# Reading a nanobody interface, variant by variant

The surface this nanobody covers is built from helical residues and loops, with acidic and basic side chains set among exposed tryptophans. It belongs to a 3-octaprenyl-4-hydroxybenzoate carboxy-lyase-like C-terminal domain-containing protein from Pseudomonadota. Every structure here is computed, and every verdict on binding is inferred from those structures rather than measured.

Target sequence: MAVVSIKKQYAGHAKRVMFGIWSFLRQFMYTKFIIVVDDDIDVRDWKEVVWAIATRVDPVRDTLLVENTPIDYLDFASPVSGLGGKMGLDATNKWPGEAQREWGTPIVMDAAVKAKVDGMWGELGL

Starting nanobody: DVQLQASGGGSVQAGGSLRLSCVASQNILRFLTLGWYRQVPGSQRERVALIQGDATLYAGSVEGRFTISRDNAKNSIYLQMNNLKPEDSAVYYCRAKGRDDYWGQGTQVTVSS

Co-folded model of the target and the binder:
């Protein structure tokens, strides 16, 4: 697994980095997982990487899955010796044109609806 | 251009508290990520805290002692620093990041034994 931080410069930069690592860096030829984060994340701290995933990733939009790729023949998790899948995860902030909603805007519940929902939780003992 | 003005630094004894403020010249809602960083001379600038939407992230060395917050109406970002230690002594910088990346001028925090 590789976790890579980038200074994002254009839309789709994270995917270009994934392809570059898999294609041109021999030490990563068999790397099954690449996670790309922004430069505000410490790649050596798993809590920060998880935070970036939880806050910046849409699983369907931001996941790259590729089948029938070169995998280390000693990798017993592979479906076939020497061949398997790879996953890339774009955990960078999304720019205009990469996301369908305004980035960073929280979803807020109407105050009346929130009060009713909170009361129901109390009735359920949760 | 966006201008960020950091303030609230000073000298305090260990165990004390300080509150840093950062005022932006434009609406802080236009940025994806707001944060506080610190730097000791000769070292790399390190990330202390981030806020994005309602989500916060802290460096392990300050978690439980520092709190990042914002006031959107005042275009302001805050760092409440409690139980300060000598190793917290640094220049503290606020950052506002979207596509563009803006930094405050810094404010000195000095914690004595």
């Amino acid at each position: 697994m590789a976790v890579v931080s980038i200074k994002k410069q254009y839309a789709g930069h994270a995917k270009r980095v994934m392809f570059g690592i898999w294609s041109f860096l021999r030490q990563f030829m068999y790397t099954k997982f690449i996670i790309v984060v922004d430069d505000d994340i410490d790649v050596r701290d798993w809590k920060e990487v998880v935070w970036a995933i939880a806050t910046r990733v849409d699983p369907v939009r931001d996941t790259l899955l590729v089948e029938n790729t070169p995998i280390d023949y000693l990798d017993f998790a592979s479906p076939v010796s020497g061949l398997g899948g790879k996953m890339g995860l774009d955990a960078t902030n999304k720019w205009p044109g990469e996301a369908q909603r305004e980035w960073g805007t929280p979803i807020v519940m109407d105050a009346a609806v929130k009060a009713k929902v909170d009361g129901m939780w109390g009735e359920l003992g949760l | 251009d966006v201008q960020l003005q950091a303030s609230g630094g000073g000298s305090v004894q260990a165990g004390g508290s300080l509150r840093l403020s950062c005022v932006a010249s434009q609406n802080i809602l236009r940025f994806l990520t707001l944060g506080w960083y610190r730097q000791v001379p000769g070292s790399q600038r390190e990330r202390v805290a981030l806020i994005q939407g309602d989500a916060t992230l802290y460096a392990g060395s300050v978690e439980g002692r520092f709190t990042i917050s914002r006031d959107n109406a005042k275009n302001s970002i805050y760092l409440q620093m409690n139980n300060l230690k000598p190793e917290d002594s640094a220049v503290y910088y606020c950052r506002a990041k979207g596509r563009d990346d803006y930094w405050g001028q810094g404010t000195q925090v000095t914690v004595s034994s």

Numbering runs sequentially along each chain and follows no antibody scheme. Substitutions are always in the binder, and each variant is compared with the parent, the best design so far.

## The helical face and its neighbors

What happens with Thr56Ala and Leu57Ser in CDR2? The Thr56 backbone hydrogen-bonds to target Trp51, and Leu57 rests against target Glu48 and Trp51.

Prediction: a much poorer binder, with no reliable docking. Alanine keeps its backbone, so losing leucine's nonpolar cover is the likelier cause, though neither change is tested alone.

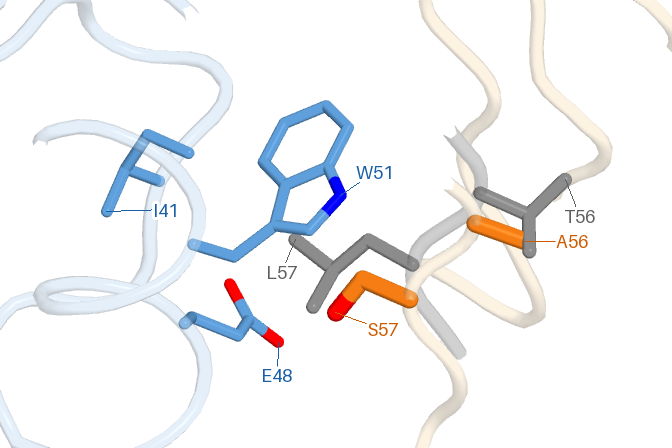
Leu57Ser and Thr56Ala near target Glu48 and Trp51, with old side chains gray, new ones orange and target residues blue. Each close-up shows one of several predicted models, with close polar atoms joined by dashes; the discussion ignores those that don't recur across predictions.

How do Leu32Phe, Thr33Val and Leu57Trp fare? In CDR1, Leu32 touches target Asn93 and Thr33 hydrogen-bonds to it, while Leu57 covers target Trp51.

Prediction: the effect is strongly negative, and the binder finds no convincing position. Valine lacks threonine's hydroxyl, and the aromatic rings may crowd the interface.

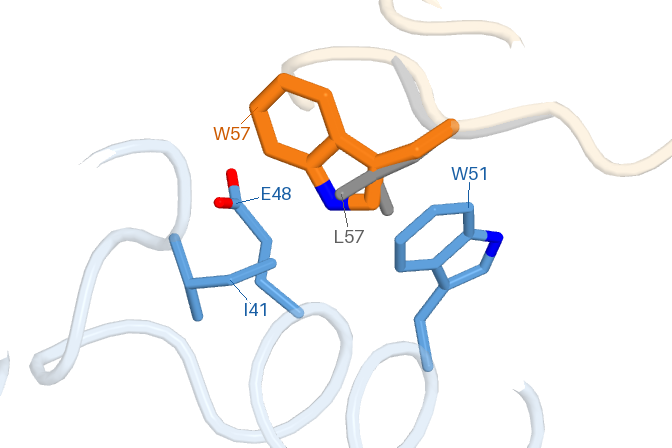
Leu57Trp overlaid on the parent's pose, beside target Glu48 and Trp51.

What about Thr33Leu with Leu50Phe? Thr33 bonds to target Asn93, and CDR2's Leu50 sits against target Asp40 and Trp51.

Prediction: a far poorer binder whose placement is uncertain. Both side chains grow, perhaps beyond the space available.

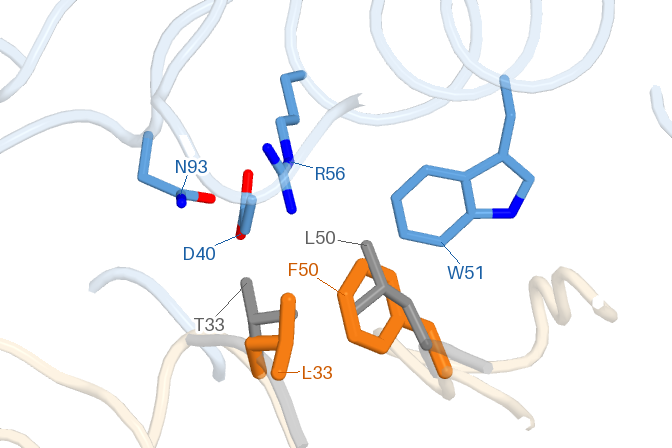
Leu50Phe and Thr33Leu with target Asp40, Trp51, Arg56 and Asn93.

Where do Ala55Val, Leu57Val and Arg99Tyr lead? Ala55 and Leu57 both touch target Trp51, and CDR3's Arg99 lies against target Trp95.

Prediction: the effect is sharply negative, without a dependable complex. Valine may fall short of leucine's reach, but the three changes cannot be separated.

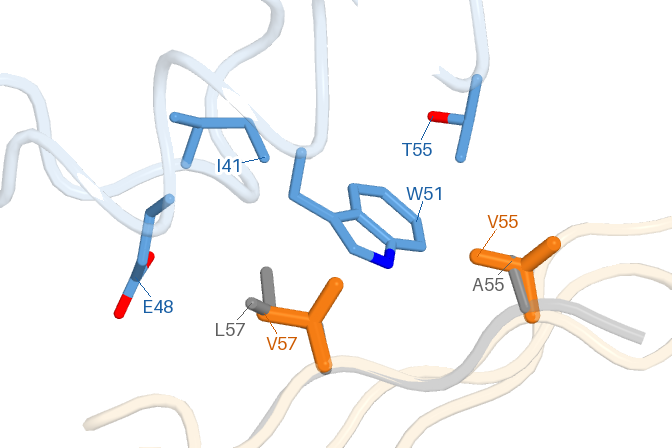
Ala55Val and Leu57Val overlaid on the parent's pose, near target Glu48, Trp51 and Thr55.

Suppose Ala55Val comes with Leu32Gly and Arg95Ile instead? Ala55 meets target Trp51, Leu32 meets target Asn93, and Arg95 forms a salt bridge with target Asp39.

Prediction: essentially no change. Val55 contacts target Trp51 and Thr55, Gly32 only grazes the target, and Ile95 has no lasting partner. Gains may offset losses, and valine at 55 looks an unlikely culprit for the previous result.

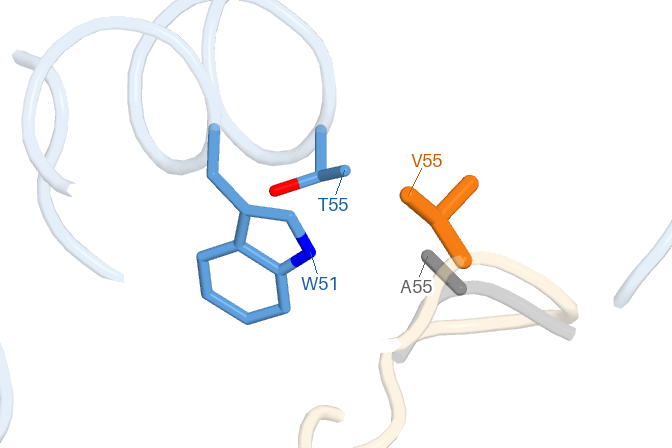
Ala55Val beside target Trp51 and Thr55.

What do Thr33Phe and Gly53Thr do? Thr33 bonds to target Asn93, while Gly53 brushes target Gly104.

Prediction: a much poorer binder, with no trustworthy pose. A ring may not fit at 33, and threonine may restrict a turn that glycine allows.

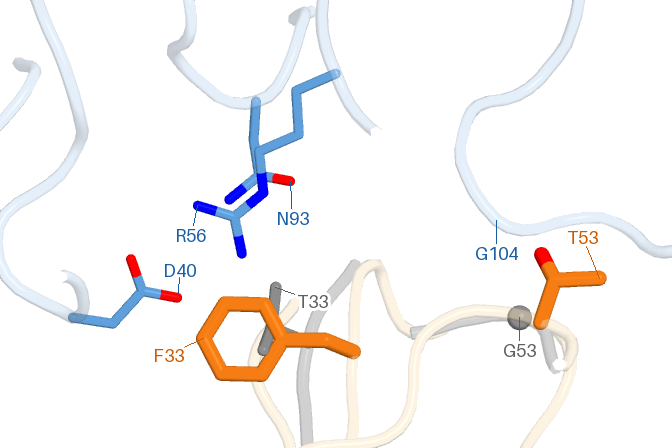
Thr33Phe and Gly53Thr near target Asp40, Arg56, Asn93 and Gly104.

## The loops around target Asp39 and Trp95

What follows from Arg95Lys and Arg99Asn? Arg95 pairs with target Asp39, and Arg99 leans on target Trp95.

Prediction: the effect is about neutral. The binder shifts, Lys95 makes no steady contact, and Asn99 skims target Trp95 and Pro96. Neither arginine appears essential.

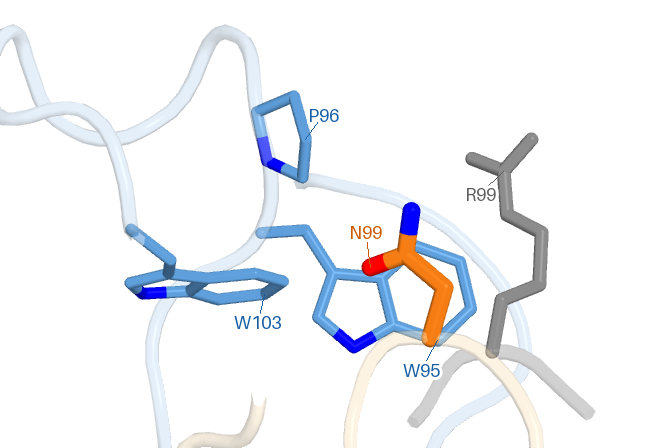
Arg99Asn with target Trp95, Pro96 and Trp103.

And Arg99Trp alone, replacing the arginine that lies on target Trp95?

Prediction: a poorer binder. The new ring packs against target Trp95 and Pro96, so the contacts do not explain the decline.

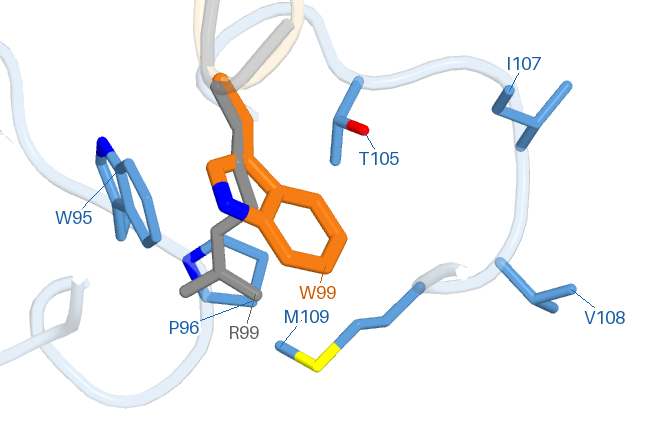
Arg99Trp near target Trp95 and Pro96, with the parent overlaid on the variant's pose.

How about Thr33Ser with Arg99Gln? Thr33 has its hydrogen bond to target Asn93, and Arg99 its contact with target Trp95.

Prediction: the effect is positive, and this variant becomes the parent. Ser33 lightly touches target Asp40, Arg56 and Asn93, Gln99 lies against target Trp95 and Pro96, and binder Gln52 stops packing against target Trp51. Smaller polar side chains may fit more easily, though neither earns the credit alone.

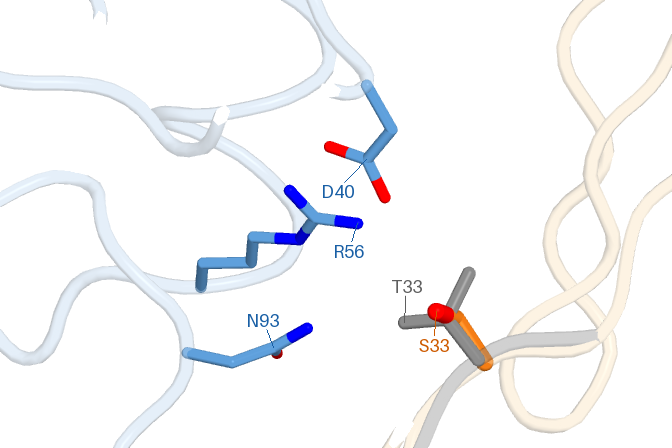
Thr33Ser near target Asp40, Arg56 and Asn93, with the earlier binder overlaid on the variant's pose.

## Around target Trp51 and Arg56

What does Leu50Gly do, removing a side chain that touches target Asp40 and Trp51?

Prediction: a poorer binder. Gly50 hardly reaches target Trp51, and the pose moves. Binder Ser33 and Gln52 gain contacts while Leu32 and Ala55 lose some, suggesting that leucine fills space that helps seat the binder.

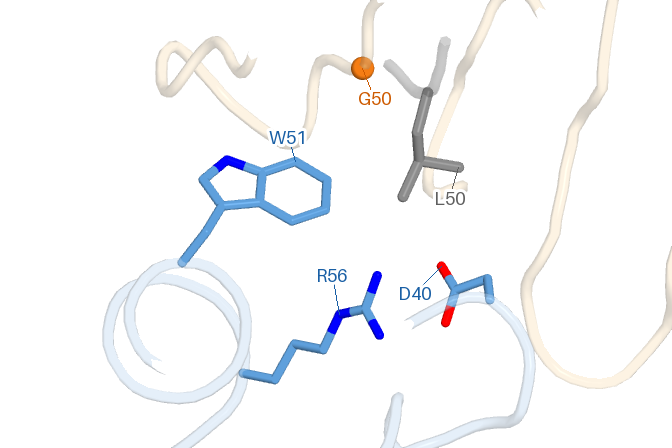
Leu50Gly with target Asp40, Trp51 and Arg56.

What comes of Gln52Asp, where the glutamine hydrogen-bonds to target Arg56 and Asn93?

Prediction: a better binder, and the new parent. Asp52 forms a salt bridge with target Arg56, keeps the bond to Asn93, and nestles against Trp51 and Thr55. The pose adjusts, with binder Ser33 also bonding to target Arg56, although some contacts elsewhere lapse. A short acid facing the arginine probably explains the gain.

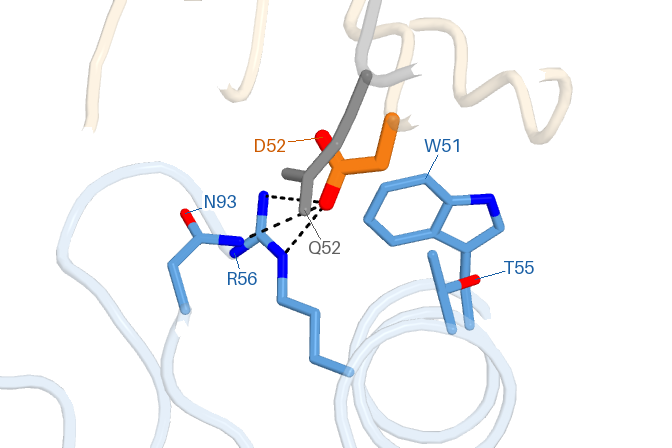
Gln52Asp among target Trp51, Thr55, Arg56 and Asn93.

Do Ala55Asn and Gly98Met matter? Ala55 touches target Trp51, and the Gly98 backbone hydrogen-bonds to target Trp95.

Prediction: little changes, and the parent stays. Asn55 contacts target Trp51 and Thr55, while Met98 loses the backbone bond. Position 55 seems tolerant of modest growth.

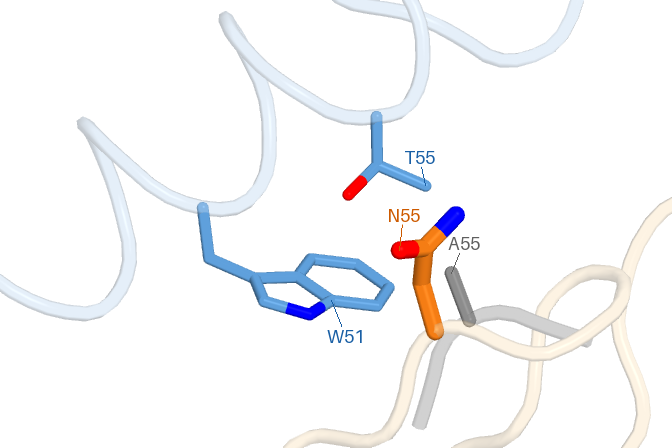
Ala55Asn next to target Trp51 and Thr55.

## The acidic loop and the surrounding contacts

What about Arg30Glu, Arg95Lys and Lys97Arg together? Arg30 grazes target Pro106, and Arg95 pairs with target Asp39 near Lys7. Lys97 bridges target Asp38 and Asp40 and bonds to Asn93, but lies near the like-charged Arg56.

Prediction: the effect is positive, so all three carry forward. Glu30 and Lys95 have no steady partners, while Arg97 bridges target Asp39 and Asp40, away from Arg56 though close to Lys7. Arginine's broad charged group may suit the neighboring acids, but its contribution is not isolated.

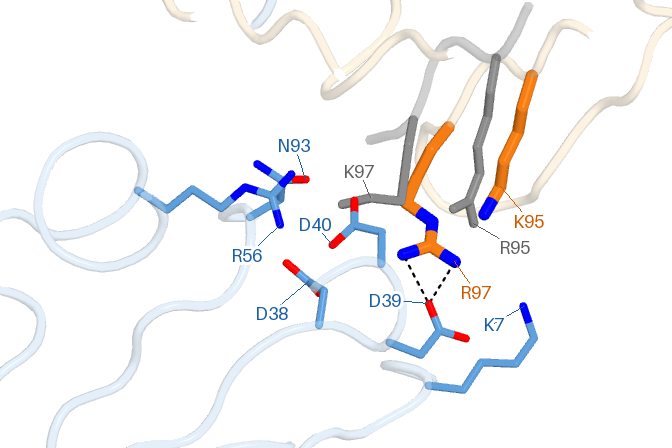
Lys97Arg and Arg95Lys near target Lys7, Asp38, Asp39, Asp40 and Arg56.

How do Ser33Asn, Asp52Asn and Leu57Tyr fare? Ser33 and Asp52 both engage target Arg56, and Leu57 covers target Glu48 and Trp51.

Prediction: a far poorer binder that docks unreliably. Losing the charge at 52 and adding bulk at 33 and 57 could each contribute.

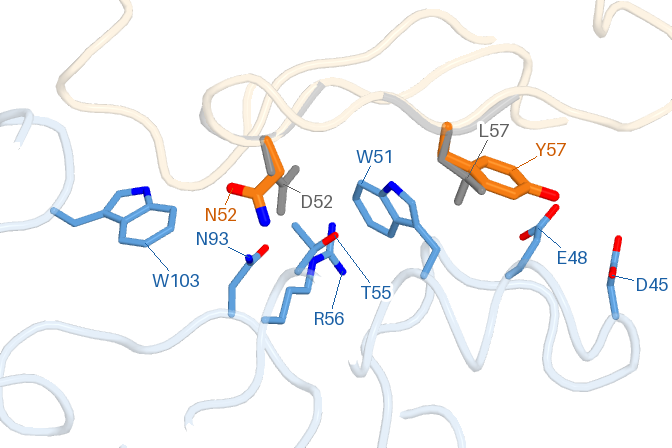
Asp52Asn and Leu57Tyr overlaid on the parent's pose, near target Glu48, Trp51 and Arg56.

What happens with Leu32Met and Gln99Trp, whose original residues touch target Asn93 and Trp95, respectively?

Prediction: the effect is strongly negative, leaving the pose in doubt. Tryptophan at 99 was already unfavorable alone, and methionine may add to the cost.

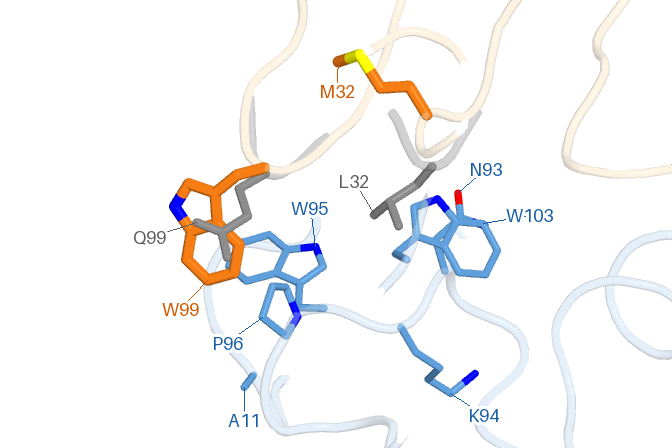
Gln99Trp and Leu32Met overlaid on the parent's pose, near target Asn93, Trp95 and Pro96.

And Leu32Trp, Leu50Phe and Asp101Val? Leu32 meets target Asn93, Leu50 meets target Asp40 and Trp51, and Asp101 forms a salt bridge with target Lys7.

Prediction: a much poorer binder, with no credible arrangement. Crowding by the rings and loss of the charge pair are both plausible causes.

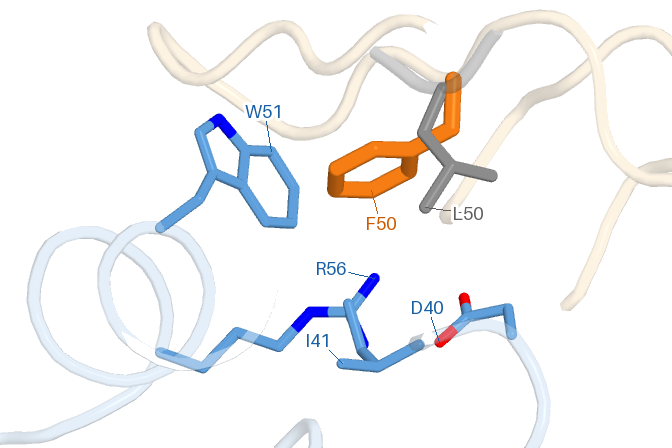
Leu50Phe overlaid on the parent's pose, near target Asp40, Trp51 and Arg56.

## CDR2 and the helical face

What does Tyr58Ile do, given that the tyrosine brushes target Glu48?

Prediction: no appreciable effect, and the parent stays. Ile58 makes no lasting contact, so this position probably contributes little.

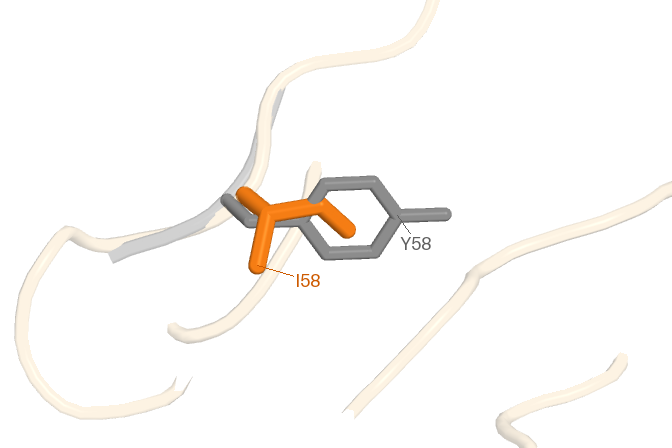
Tyr58Ile, with no target residue close enough to draw.

What about Leu29Ile, Phe31Gln and Asp52Glu? Leu29 and Phe31 have no steady target partners, whereas Asp52 engages target Trp51, Thr55, Arg56 and Asn93.

Prediction: the effect is negative. Ile29 stays uninvolved and Gln31 touches target Glu102. Glu52 keeps aspartate's partners but approaches the like-charged target Asp40, and the shifted binder loses Ser33's bond to target Arg56. The longer acid may fit less well, though the CDR1 changes could matter too.

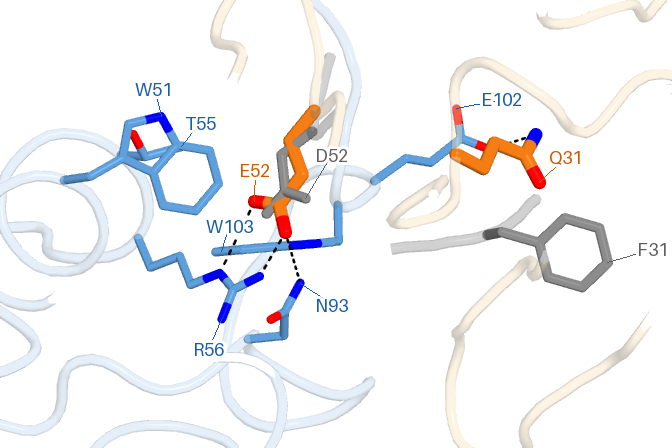
Asp52Glu and Phe31Gln with target Trp51, Arg56, Asn93 and Glu102.

What happens with Asp52Gln alone, replacing the salt-bridge partner of target Arg56?

Prediction: a poorer binder. Gln52 hydrogen-bonds to target Arg56 and Asn93, but the salt bridge goes, as do Ser33's bond to Arg56 and Leu50's contact with target Asp40. This reversal supports a preference for a short, charged side chain.

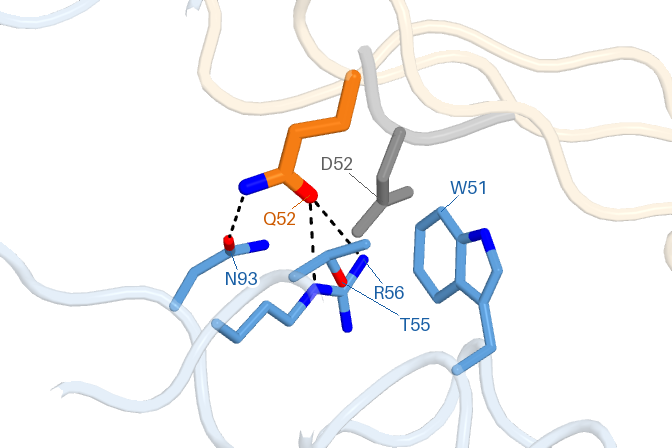
Asp52Gln among target Trp51, Thr55, Arg56 and Asn93.

## What this target wants

The best design carries Arg30Glu, Thr33Ser, Gln52Asp, Arg95Lys, Lys97Arg and Arg99Gln. It is a far better predicted binder than the start, with a confidently modelled interface.

Final nanobody: DVQLQASGGGSVQAGGSLRLSCVASQNILEFLSLGWYRQVPGSQRERVALIDGDATLYAGSVEGRFTISRDNAKNSIYLQMNNLKPEDSAVYYCKARGQDDYWGQGTQVTVSS

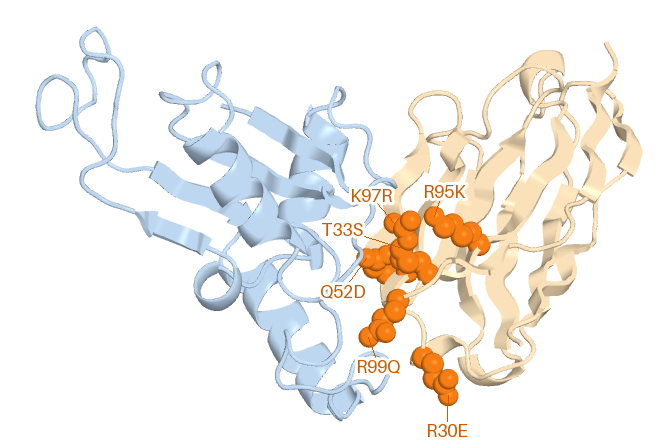
The final complex, with the target pale blue, the binder pale orange and side chains that differ from the start as orange spheres.

The predictions favor aspartate at binder position 52 facing target Arg56, supported by a small polar serine at 33. Around target Trp51 they favor leucines at 50 and 57, alongside the backbone hydrogen bond from 56. Every variant altering Leu57 fares badly, though each also carries other substitutions.

Complementary charges complete the modelled interface: binder Arg97 meets target Asp39 and Asp40, framework Arg47 meets target Glu48, and binder Asp101 meets target Lys7. Binder Leu32 and Gln99 rest on target Asn93 and Trp95, respectively, while positions 55, 58 and 95 appear more forgiving.

The predictions argue against glycine at 50, glutamine at 52 and tryptophan at 99. On the weaker evidence of combined substitutions, they also discourage aromatic rings at 32, 33, 50 and 57.